Target, a DUF3828 domain-containing protein from Asticcacaulis: MALSATAAYAAPKTPEAMIRAFYASYLSIKNETMEFPKPEISLKDLFVPDLYKLYQKGEEERDGDLPLLDWDVFANGQDVLMTEFSLSTEVIDATHQVVTARFKNFDTPMTVHYDFVLTGGKWRVTDVRYPGDEDAPEGFSLRGYLTQPPER

Starting antibody Fv, with heavy (HC) and light (LC) chains each numbered sequentially: VH: EVQLVESGGGVVQPGGSLRLSCAASGFFLFLFSTSWIRQAPGKGLEWVSGISAFRGRTYYRDSVKGRFTISRDNSRKTLYLQMNSLRAEDTAVYYCARLSGLTLSVYYMDYWGQGTTVTVSS VL: DIVMTQTPLSLPVTPGEPASISCRSNQDLSRRYRRNYLEWYLQKPGQSPRLLIYKVSKRASGVPDRFSGSGAGTDFTLRISRVEAEDVGVYYCMQRRNVRATFGQGTKVDIK

Modelled complex:
Amino acid sequence: MALSATAAYAAPKTPEAMIRAFYASYLSIKNETMEFPKPEISLKDLFVPDLYKLYQKGEEERDGDLPLLDWDVFANGQDVLMTEFSLSTEVIDATHQVVTARFKNFDTPMTVHYDFVLTGGKWRVTDVRYPGDEDAPEGFSLRGYLTQPPER
Amino acid sequence: EVQLVESGGGVVQPGGSLRLSCAASGFFLFLFSTSWIRQAPGKGLEWVSGISAFRGRTYYRDSVKGRFTISRDNSRKTLYLQMNSLRAEDTAVYYCARLSGLTLSVYYMDYWGQGTTVTVSS
Amino acid sequence: DIVMTQTPLSLPVTPGEPASISCRSNQDLSRRYRRNYLEWYLQKPGQSPRLLIYKVSKRASGVPDRFSGSGAGTDFTLRISRVEAEDVGVYYCMQRRNVRATFGQGTKVDIK
Repeated sequence: MALSATAAYAAPKTPEAMIRAFYASYLSIKNETMEFPKPEISLKDLFVPDLYKLYQKGEEERDGDLPLLDWDVFANGQDVLMTEFSLSTEVIDATHQVVTARFKNFDTPMTVHYDFVLTGGKWRVTDVRYPGDEDAPEGFSLRGYLTQPPER
Repeated sequence: EVQLVESGGGVVQPGGSLRLSCAASGFFLFLFSTSWIRQAPGKGLEWVSGISAFRGRTYYRDSVKGRFTISRDNSRKTLYLQMNSLRAEDTAVYYCARLSGLTLSVYYMDYWGQGTTVTVSS
Repeated sequence: DIVMTQTPLSLPVTPGEPASISCRSNQDLSRRYRRNYLEWYLQKPGQSPRLLIYKVSKRASGVPDRFSGSGAGTDFTLRISRVEAEDVGVYYCMQRRNVRATFGQGTKVDIK
């Protein structure tokens, strides 16, 4: 008599598995997509709490002005059509890893670094970074951007 | 290939309404930001309104805010501009344009329609 | 609102001459981590506008190398090293520090 195993335990997700799950909705966008897909993992579950709060404030509309985050940080663009997606992971130590997403958005190569920390038994993103380029030689840090004083 | 064709222009009295359409082909409208730009007779280009691809956020120049509404219908591949409370100064050729918003530093209008004429006169 | 001011507004030229068009903003077009967002468009007689230059200095596909753009902050320049007859039309700068773009008034380039 064969019994079905209906209960399973889940191991904690690795940083790379979390980023793969996050990008699954982005990768499902095709030319004929009619609505933006819901992510498999929310930003609230992906980010450390203080980065999540900064991000929410950065998305707030400001009386007749654009929010601080007026682009898709994870695609590094205004529009999304991803191809050639890959992930790599650098283990820094027992509580720190960096996951790097590489893809083309339309035809432009993009690189996004996710700095992970292990806190409270769970991996969480503490910063999102872009390498330096011709337009921003110093690169980009999401945490740094969201904690700077207003330029106005 | 990528084409944008405006229609719906005409002659209307001040205070009247018109709805402009922009038929898109060769791309999926939901995936791209788009804008309306106008040009009054003998004058320069003036950005009027835009709608983002990612969140469908709408933006307006101050002089049309509250009177004009940008929208789109992906199944009909059409961008719209509903213009209410029209004024003489709204008289112009209206263009729709697609934006190539790949990154913050590469966000330009790569395809334009041929334009449709709106005349607001008594 | 960001106001873009072009000079000159009219630029009569002889073919083979260089030409220079200035565009000035009332606000610094830099963002905190990004450089200036400034574009140049050409509208030939009877045609829709077309992109010439993006990111201040990058030529769009099919644009001849006699066109060049430069500048930073509030001051930007389009240069044509040798004007040709097909270059007649109205040139516009456009800012995109944010999604609410604004154009300069235009510079009409015409043959003397």

All structures and binding effects described here are computed predictions rather than measurements.

## Variant 1: HC F28R

The affinity prediction for HC F28R is a steep decline from the parent, here the starting design. In CDR-H1, Phe28 lies against target Asn31 and Glu32. Arginine could in principle pair with the glutamate, yet no reliable complex emerges, suggesting that the flat, nonpolar ring matters more than an available charge.

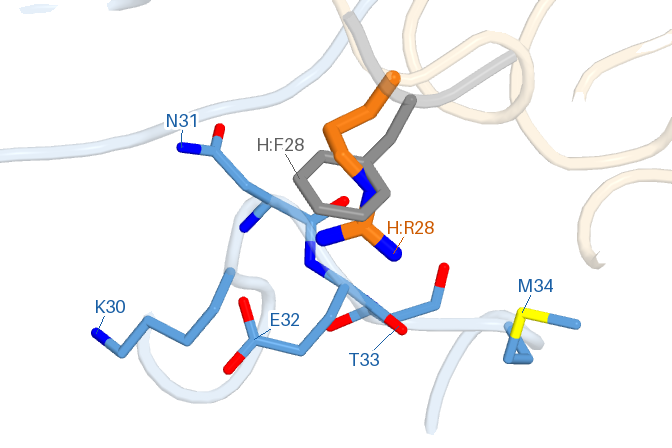
HC F28R near target Asn31 and Glu32, with the old side chain gray, the new one orange and target residues blue. The close-ups each come from a single predicted structure, whose polar contacts are dashed; a bond that most other predictions lack is treated as absent in the text.

## Variant 2: LC Y33H

The LC Y33H variant is expected to bind far more weakly than the parent. Tyr33 of CDR-L1 nestles among target Trp71, Ala136, Phe140 and Tyr145, whereas the histidine variant cannot be placed with confidence. A smaller, more polar ring probably suits this hydrophobic patch poorly.

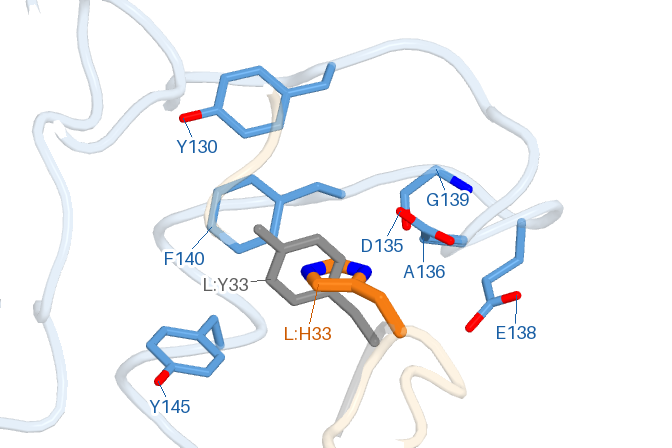
LC Y33H with target Ala136, Phe140 and Tyr145.

## Variant 3: LC R34G

LC R34G greatly weakens predicted binding. This CDR-L1 arginine hydrogen-bonds to target Asn76 and forms a salt bridge with target Asp133. Glycine can make neither side-chain interaction and may also loosen the loop, which could explain why the binding geometry becomes uncertain.

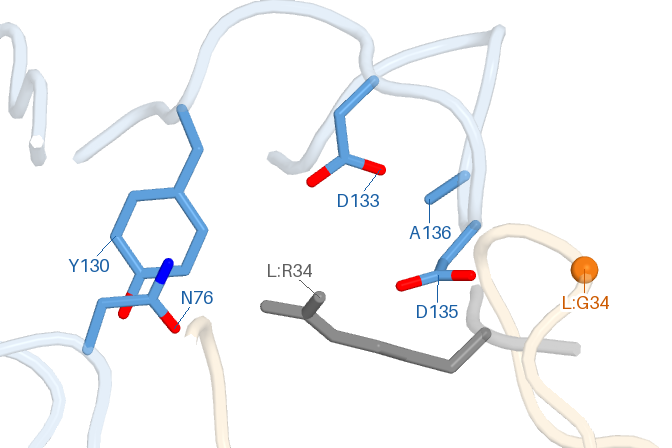
LC R34G beside target Asn76 and Asp133.

## Variant 4: HC F54L

HC F54L is classified as affinity-enhancing in the model and becomes the parent. Phe54 of CDR-H2 contacts target Phe36 and Val80. In a shifted pose, leucine meets target Ile29, Thr33, Met34, Glu35 and Phe36, and forms a backbone-to-backbone hydrogen bond with Phe36.

The smaller side chain plausibly lets the two loops draw closer. This seems to outweigh the loss of contacts between HC Phe30 and target Glu35, and between HC Tyr59 and target Leu66.

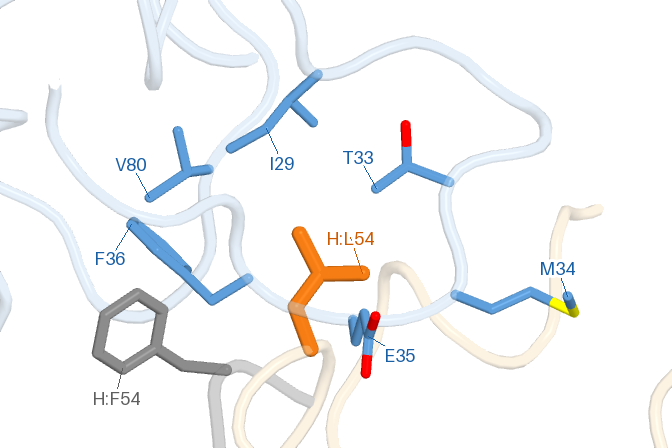
HC F54L among target Ile29, Thr33, Met34, Glu35, Phe36 and Val80.

## Variant 5: HC L31Y

Placed in the new parent, HC L31Y appears highly unfavorable to predicted binding. Leu31 of CDR-H1 rests against target Asn31 and Leu81. With tyrosine there is no dependable pose, perhaps because a long, rigid ring cannot fit where the branched side chain does.

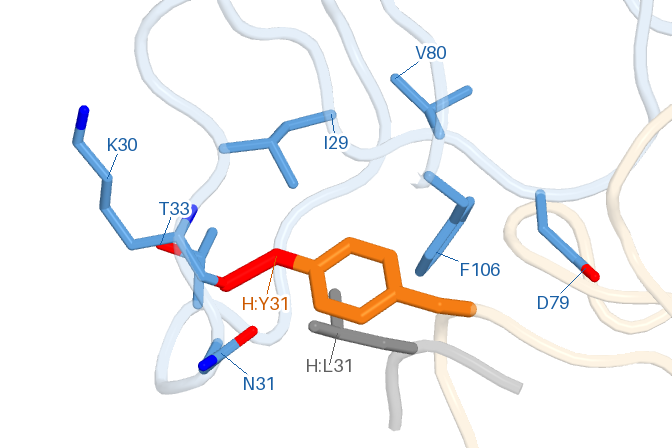
HC L31Y near target Ile29, Asn31 and Val80.

## Variant 6: HC A53L

With HC A53L, the modelled antibody binds much less readily. Both alanine and leucine touch target Asp79, so the extra bulk finds no new partner. Meanwhile, neighboring HC Leu54 loses target Ile29, Thr33 and Met34. Enlarging position 53 apparently unseats the adjacent part of CDR-H2.

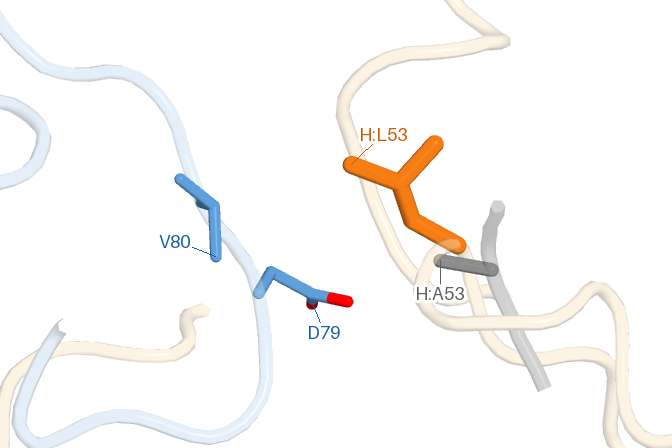
HC A53L beside target Asp79 and Val80.

## Variant 7: HC L54Y

For HC L54Y, computed affinity falls sharply from the parent's. Tyrosine touches target Phe36 and Asp72 but gives up leucine's other contacts and its backbone hydrogen bond. HC Tyr59 regains target Leu66, while HC Asn74 loses target Met34. Leucine outperforms both aromatic residues here, which points to a preference for a compact aliphatic group.

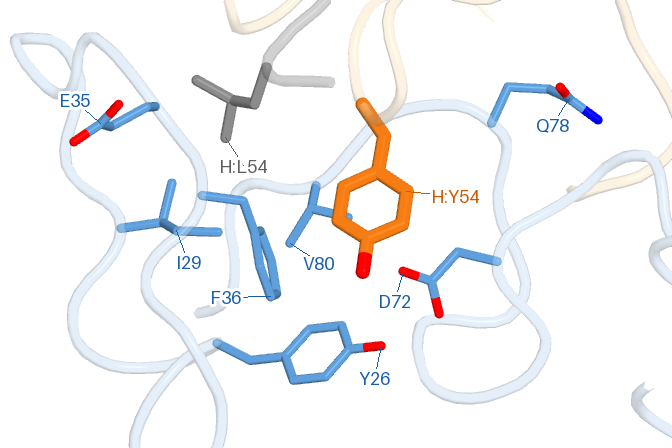
HC L54Y with target Ile29, Phe36 and Asp72.

## Variant 8: HC Y107W

The HC Y107W variant is predicted to bind on par with the parent, which is retained. Tyr107 of CDR-H3 both packs against and hydrogen-bonds to target Gln78. Tryptophan keeps only the packing, so either the bond contributes little or the broader ring compensates.

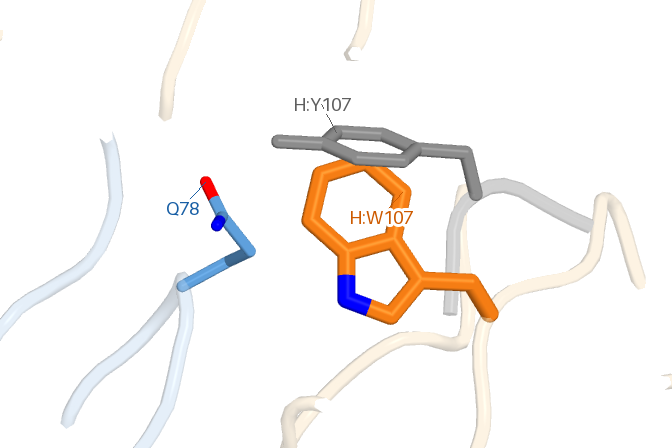
HC Y107W beside target Gln78.

## Variant 9: HC L31H

HC L31H markedly weakens modelled binding. The pose shifts, and histidine lies against target Phe106 instead of target Asn31 and Leu81. HC Phe32 loses its own contact with that phenylalanine, and HC Ser33 loses its hydrogen bonds to target Asp79.

HC Tyr59 recovers target Leu66 and LC Arg34 bonds to target Asn76, but these gains fall short. As with tyrosine, a ring with polar atoms seems a poor substitute for this leucine.

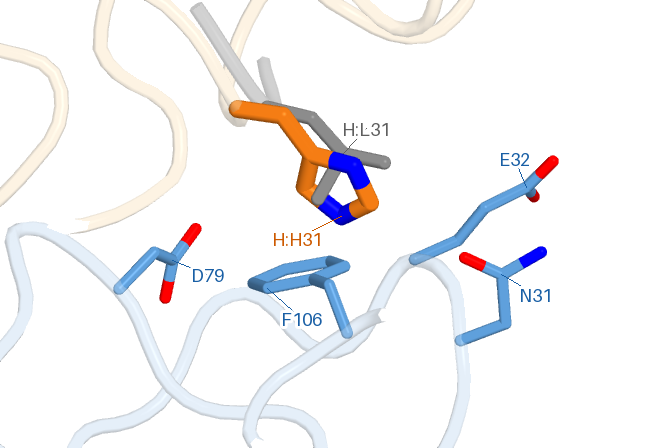
HC L31H with target Asn31, Asp79 and Phe106.

## Variant 10: HC L31Y and LC V99H

The pair HC L31Y and LC V99H is predicted to be strongly affinity-reducing. In the parent, HC Leu31 contacts target Asn31 and Leu81, and LC Val99 of CDR-L3 contacts target Leu66. The variant has no trustworthy pose. Because L31Y alone has the same result, the effect of V99H remains unknown.

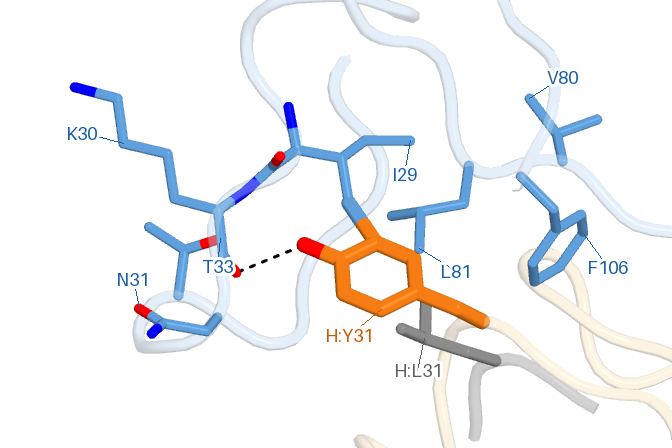
HC L31Y near target Asn31 and Leu81.

## Variant 11: HC R55E

In the model, HC R55E seems very unfavorable to binding. Arg55 of CDR-H2, paired with target Glu59 in the starting design, now lies against target Phe36 and forms a salt bridge with target Asp72. Glutamate would replace attraction with repulsion, a likely reason that no well-defined complex is obtained.

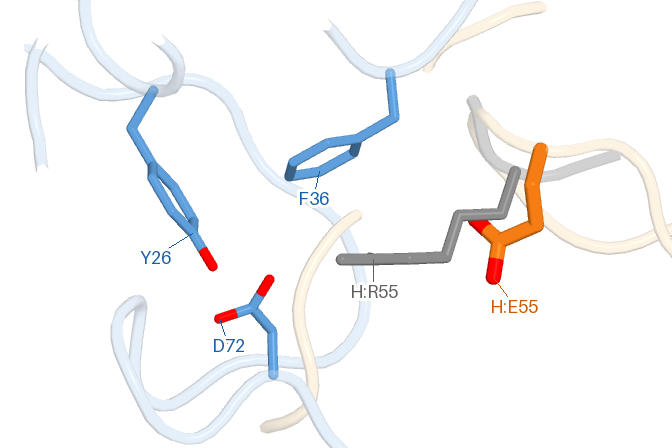
HC R55E near target Tyr26, Phe36 and Asp72.

## Variant 12: HC S52I

Carrying HC S52I, the antibody is expected to bind more readily, and this variant becomes the parent. Ser52 of CDR-H2 has no consistent target partner, whereas isoleucine reaches target Gln78. It probably fills spare room beside the glutamine's methylene groups. The gain comes despite a lost salt bridge between LC Arg97 and target Glu151.

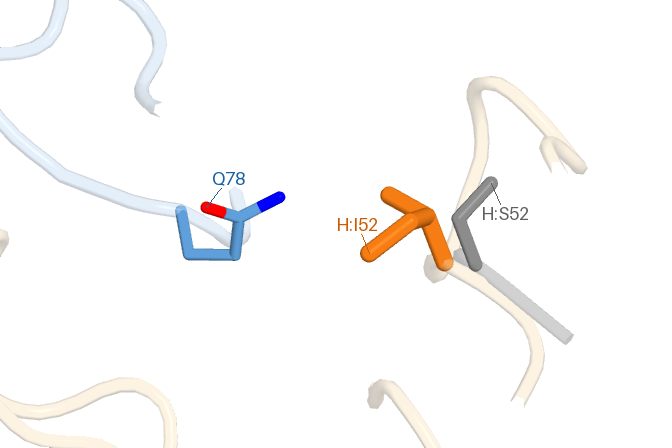
HC S52I beside target Gln78.

## Variant 13: HC L99I and HC Y107D

Predicted affinity declines with HC L99I and Y107D together. In CDR-H3, either residue at position 99 only grazes target Asp79. Tyr107 covers target Gln78 and Asp79, but aspartate merely brushes Gln78.

HC Thr103 gains target Met110 and LC Arg97 regains its salt bridge with target Glu151, without making up the deficit. Trading a ring for a negative charge near target Asp79 is the likelier cause, although neither mutation is tested alone.

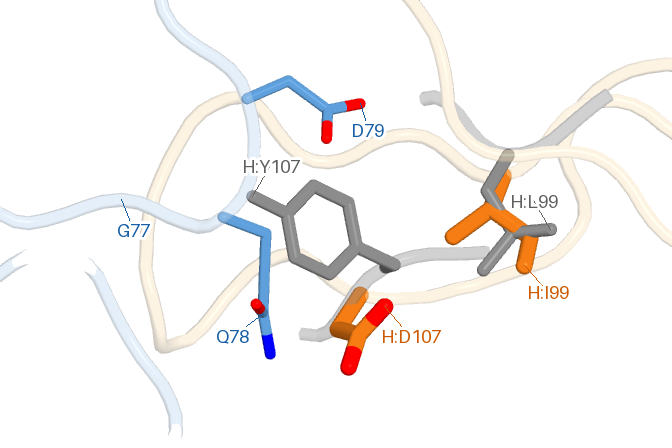
HC Y107D and L99I with target Gly77, Gln78 and Asp79.

## Variant 14: HC L104V

The HC L104V variant is expected to bind about as well as the parent and is not carried forward. At this CDR-H3 position, leucine and valine both contact target Trp71 and Asn76. Leucine's additional carbon apparently contributes little.

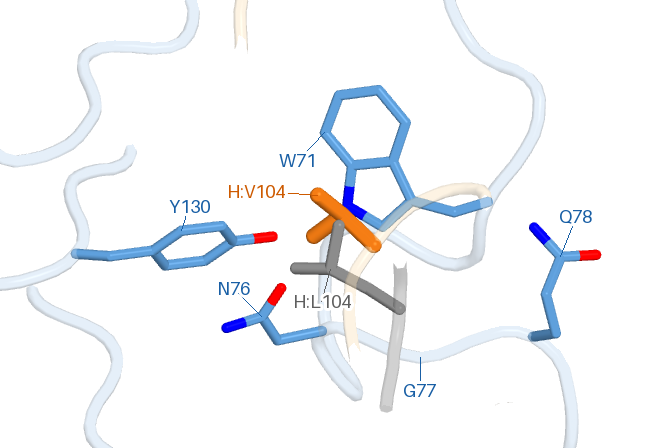
HC L104V beside target Trp71 and Asn76.

## Variant 15: HC F28R and LC R34H

Together, HC F28R and LC R34H severely weaken computed binding. In this parent, HC Phe28 rests on target Asn31, while LC Arg34 makes only marginal contact with target Asn76. The variant's placement is unresolved. F28R, damaging by itself in the starting design, could account for this, so R34H cannot be judged separately.

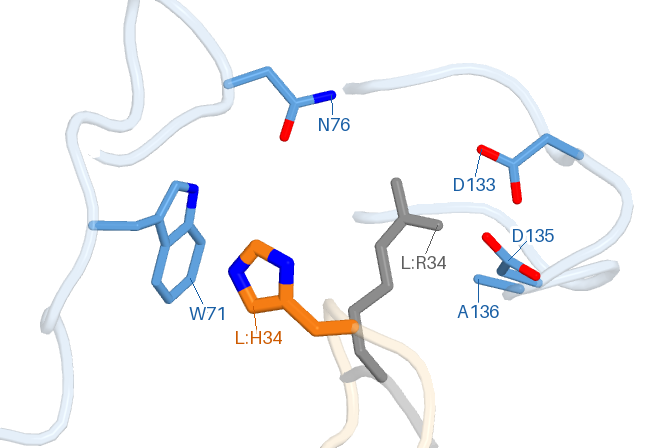
LC R34H near target Trp71, Asn76 and Asp133.

## Variant 16: HC L104R and LC R97H

The combination of HC L104R and LC R97H is classed as affinity-enhancing by prediction and becomes the parent. HC Arg104 keeps leucine's packing against target Trp71 and adds target Tyr130. It also bonds to target Asn76, including backbone to backbone, and forms a salt bridge with target Asp133. Arginine's long stem and charged tip suit a site where aromatic rings adjoin an acid.

In CDR-L3, LC His97 stays against target Leu66 and exchanges arginine's salt bridge with target Asp65 for a hydrogen bond to target Asp70. Around target Asp79, HC Ser33 and Ala53 lose their contacts while HC Gly101 gains a backbone hydrogen bond. HC Phe30 also gains target Thr33, and HC Tyr59 bonds to target Glu61. The improvement cannot be assigned to either mutation alone.

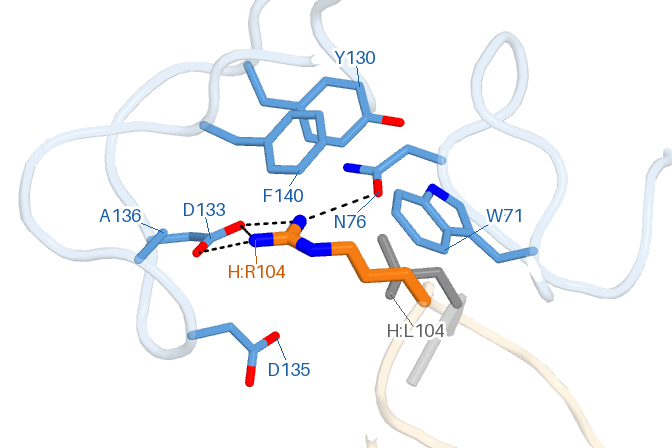
HC L104R among target Trp71, Asn76, Tyr130 and Asp133.

## Variant 17: LC Y33F

LC Y33F seems inconsequential for predicted binding, and the parent stands. Tyr33 now lies against target Leu68 and the tail from Gln148 to Glu151, hydrogen-bonding to Gln148 and the Pro149 backbone. Phenylalanine makes only a backbone hydrogen bond to target Glu151.

HC Phe30 loses target Thr33, but HC Leu54 picks up target Thr33 and Glu35, and HC Asn74 picks up target Met34. These gains may compensate, though the contacts do not clearly explain the tie.

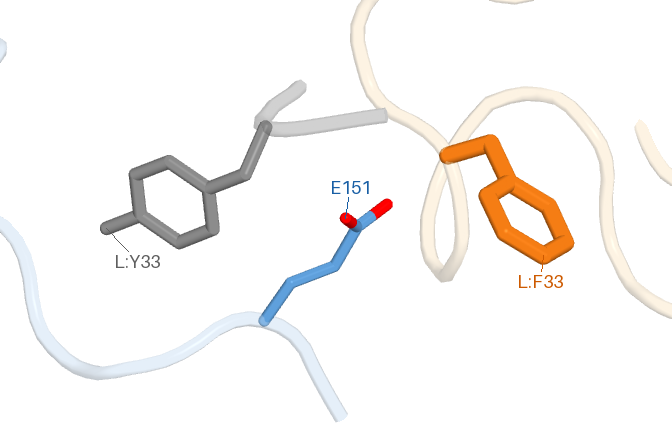
LC Y33F beside target Glu151.

## The resulting design

The best design is variant 16, which carries HC S52I, F54L and L104R with LC R97H. It has a confidently modelled interface and is predicted to bind far better than the starting antibody.

Its sequence: VH: EVQLVESGGGVVQPGGSLRLSCAASGFFLFLFSTSWIRQAPGKGLEWVSGIIALRGRTYYRDSVKGRFTISRDNSRKTLYLQMNSLRAEDTAVYYCARLSGLTRSVYYMDYWGQGTTVTVSS VL: DIVMTQTPLSLPVTPGEPASISCRSNQDLSRRYRRNYLEWYLQKPGQSPRLLIYKVSKRASGVPDRFSGSGAGTDFTLRISRVEAEDVGVYYCMQRHNVRATFGQGTKVDIK

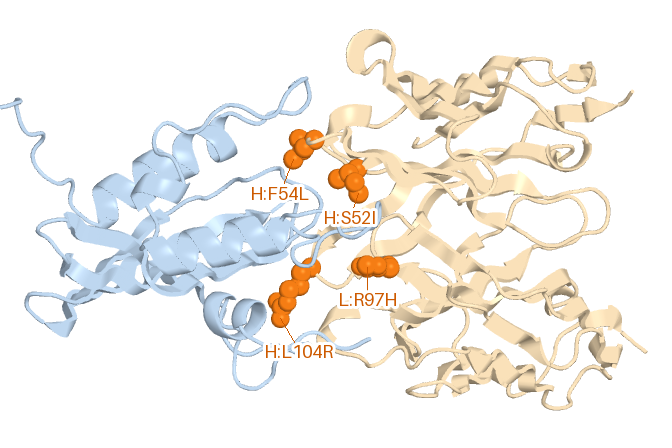
The final complex, with the target pale blue, the antibody pale orange and mutated side chains as orange spheres.

The predictions favor nonpolar HC side chains along the target's Ile29 to Phe36 loop: phenylalanine at 28 and leucine at 31 and 54. Nearby, they favor a small residue at HC 53 and isoleucine at HC 52, although its contact with target Gln78 does not persist in the final model. That glutamine accepts tyrosine or tryptophan at HC 107, while the HC Gly101 backbone holds target Gln78 and Asp79. LC 33 appears to need a large aromatic ring, with the hydroxyl optional.

The target's acidic surface favors cations and hydrogen-bond donors. HC Arg55 pairs with target Asp72, and LC Arg35, Lys55, Lys58 and Arg100 engage target Asp70, Glu134, Asp135 and Asp65. HC Arg104 and LC His97, supported only as a pair, meet target Asp133 and Asp70.

The predictions argue against arginine at HC 28, tyrosine or histidine at HC 31, added bulk at HC 53, aromatic rings at HC 54, histidine at LC 33 and glycine at LC 34. They also disfavor negative charge facing the target's aspartates, clearly at HC 55 and probably at HC 107.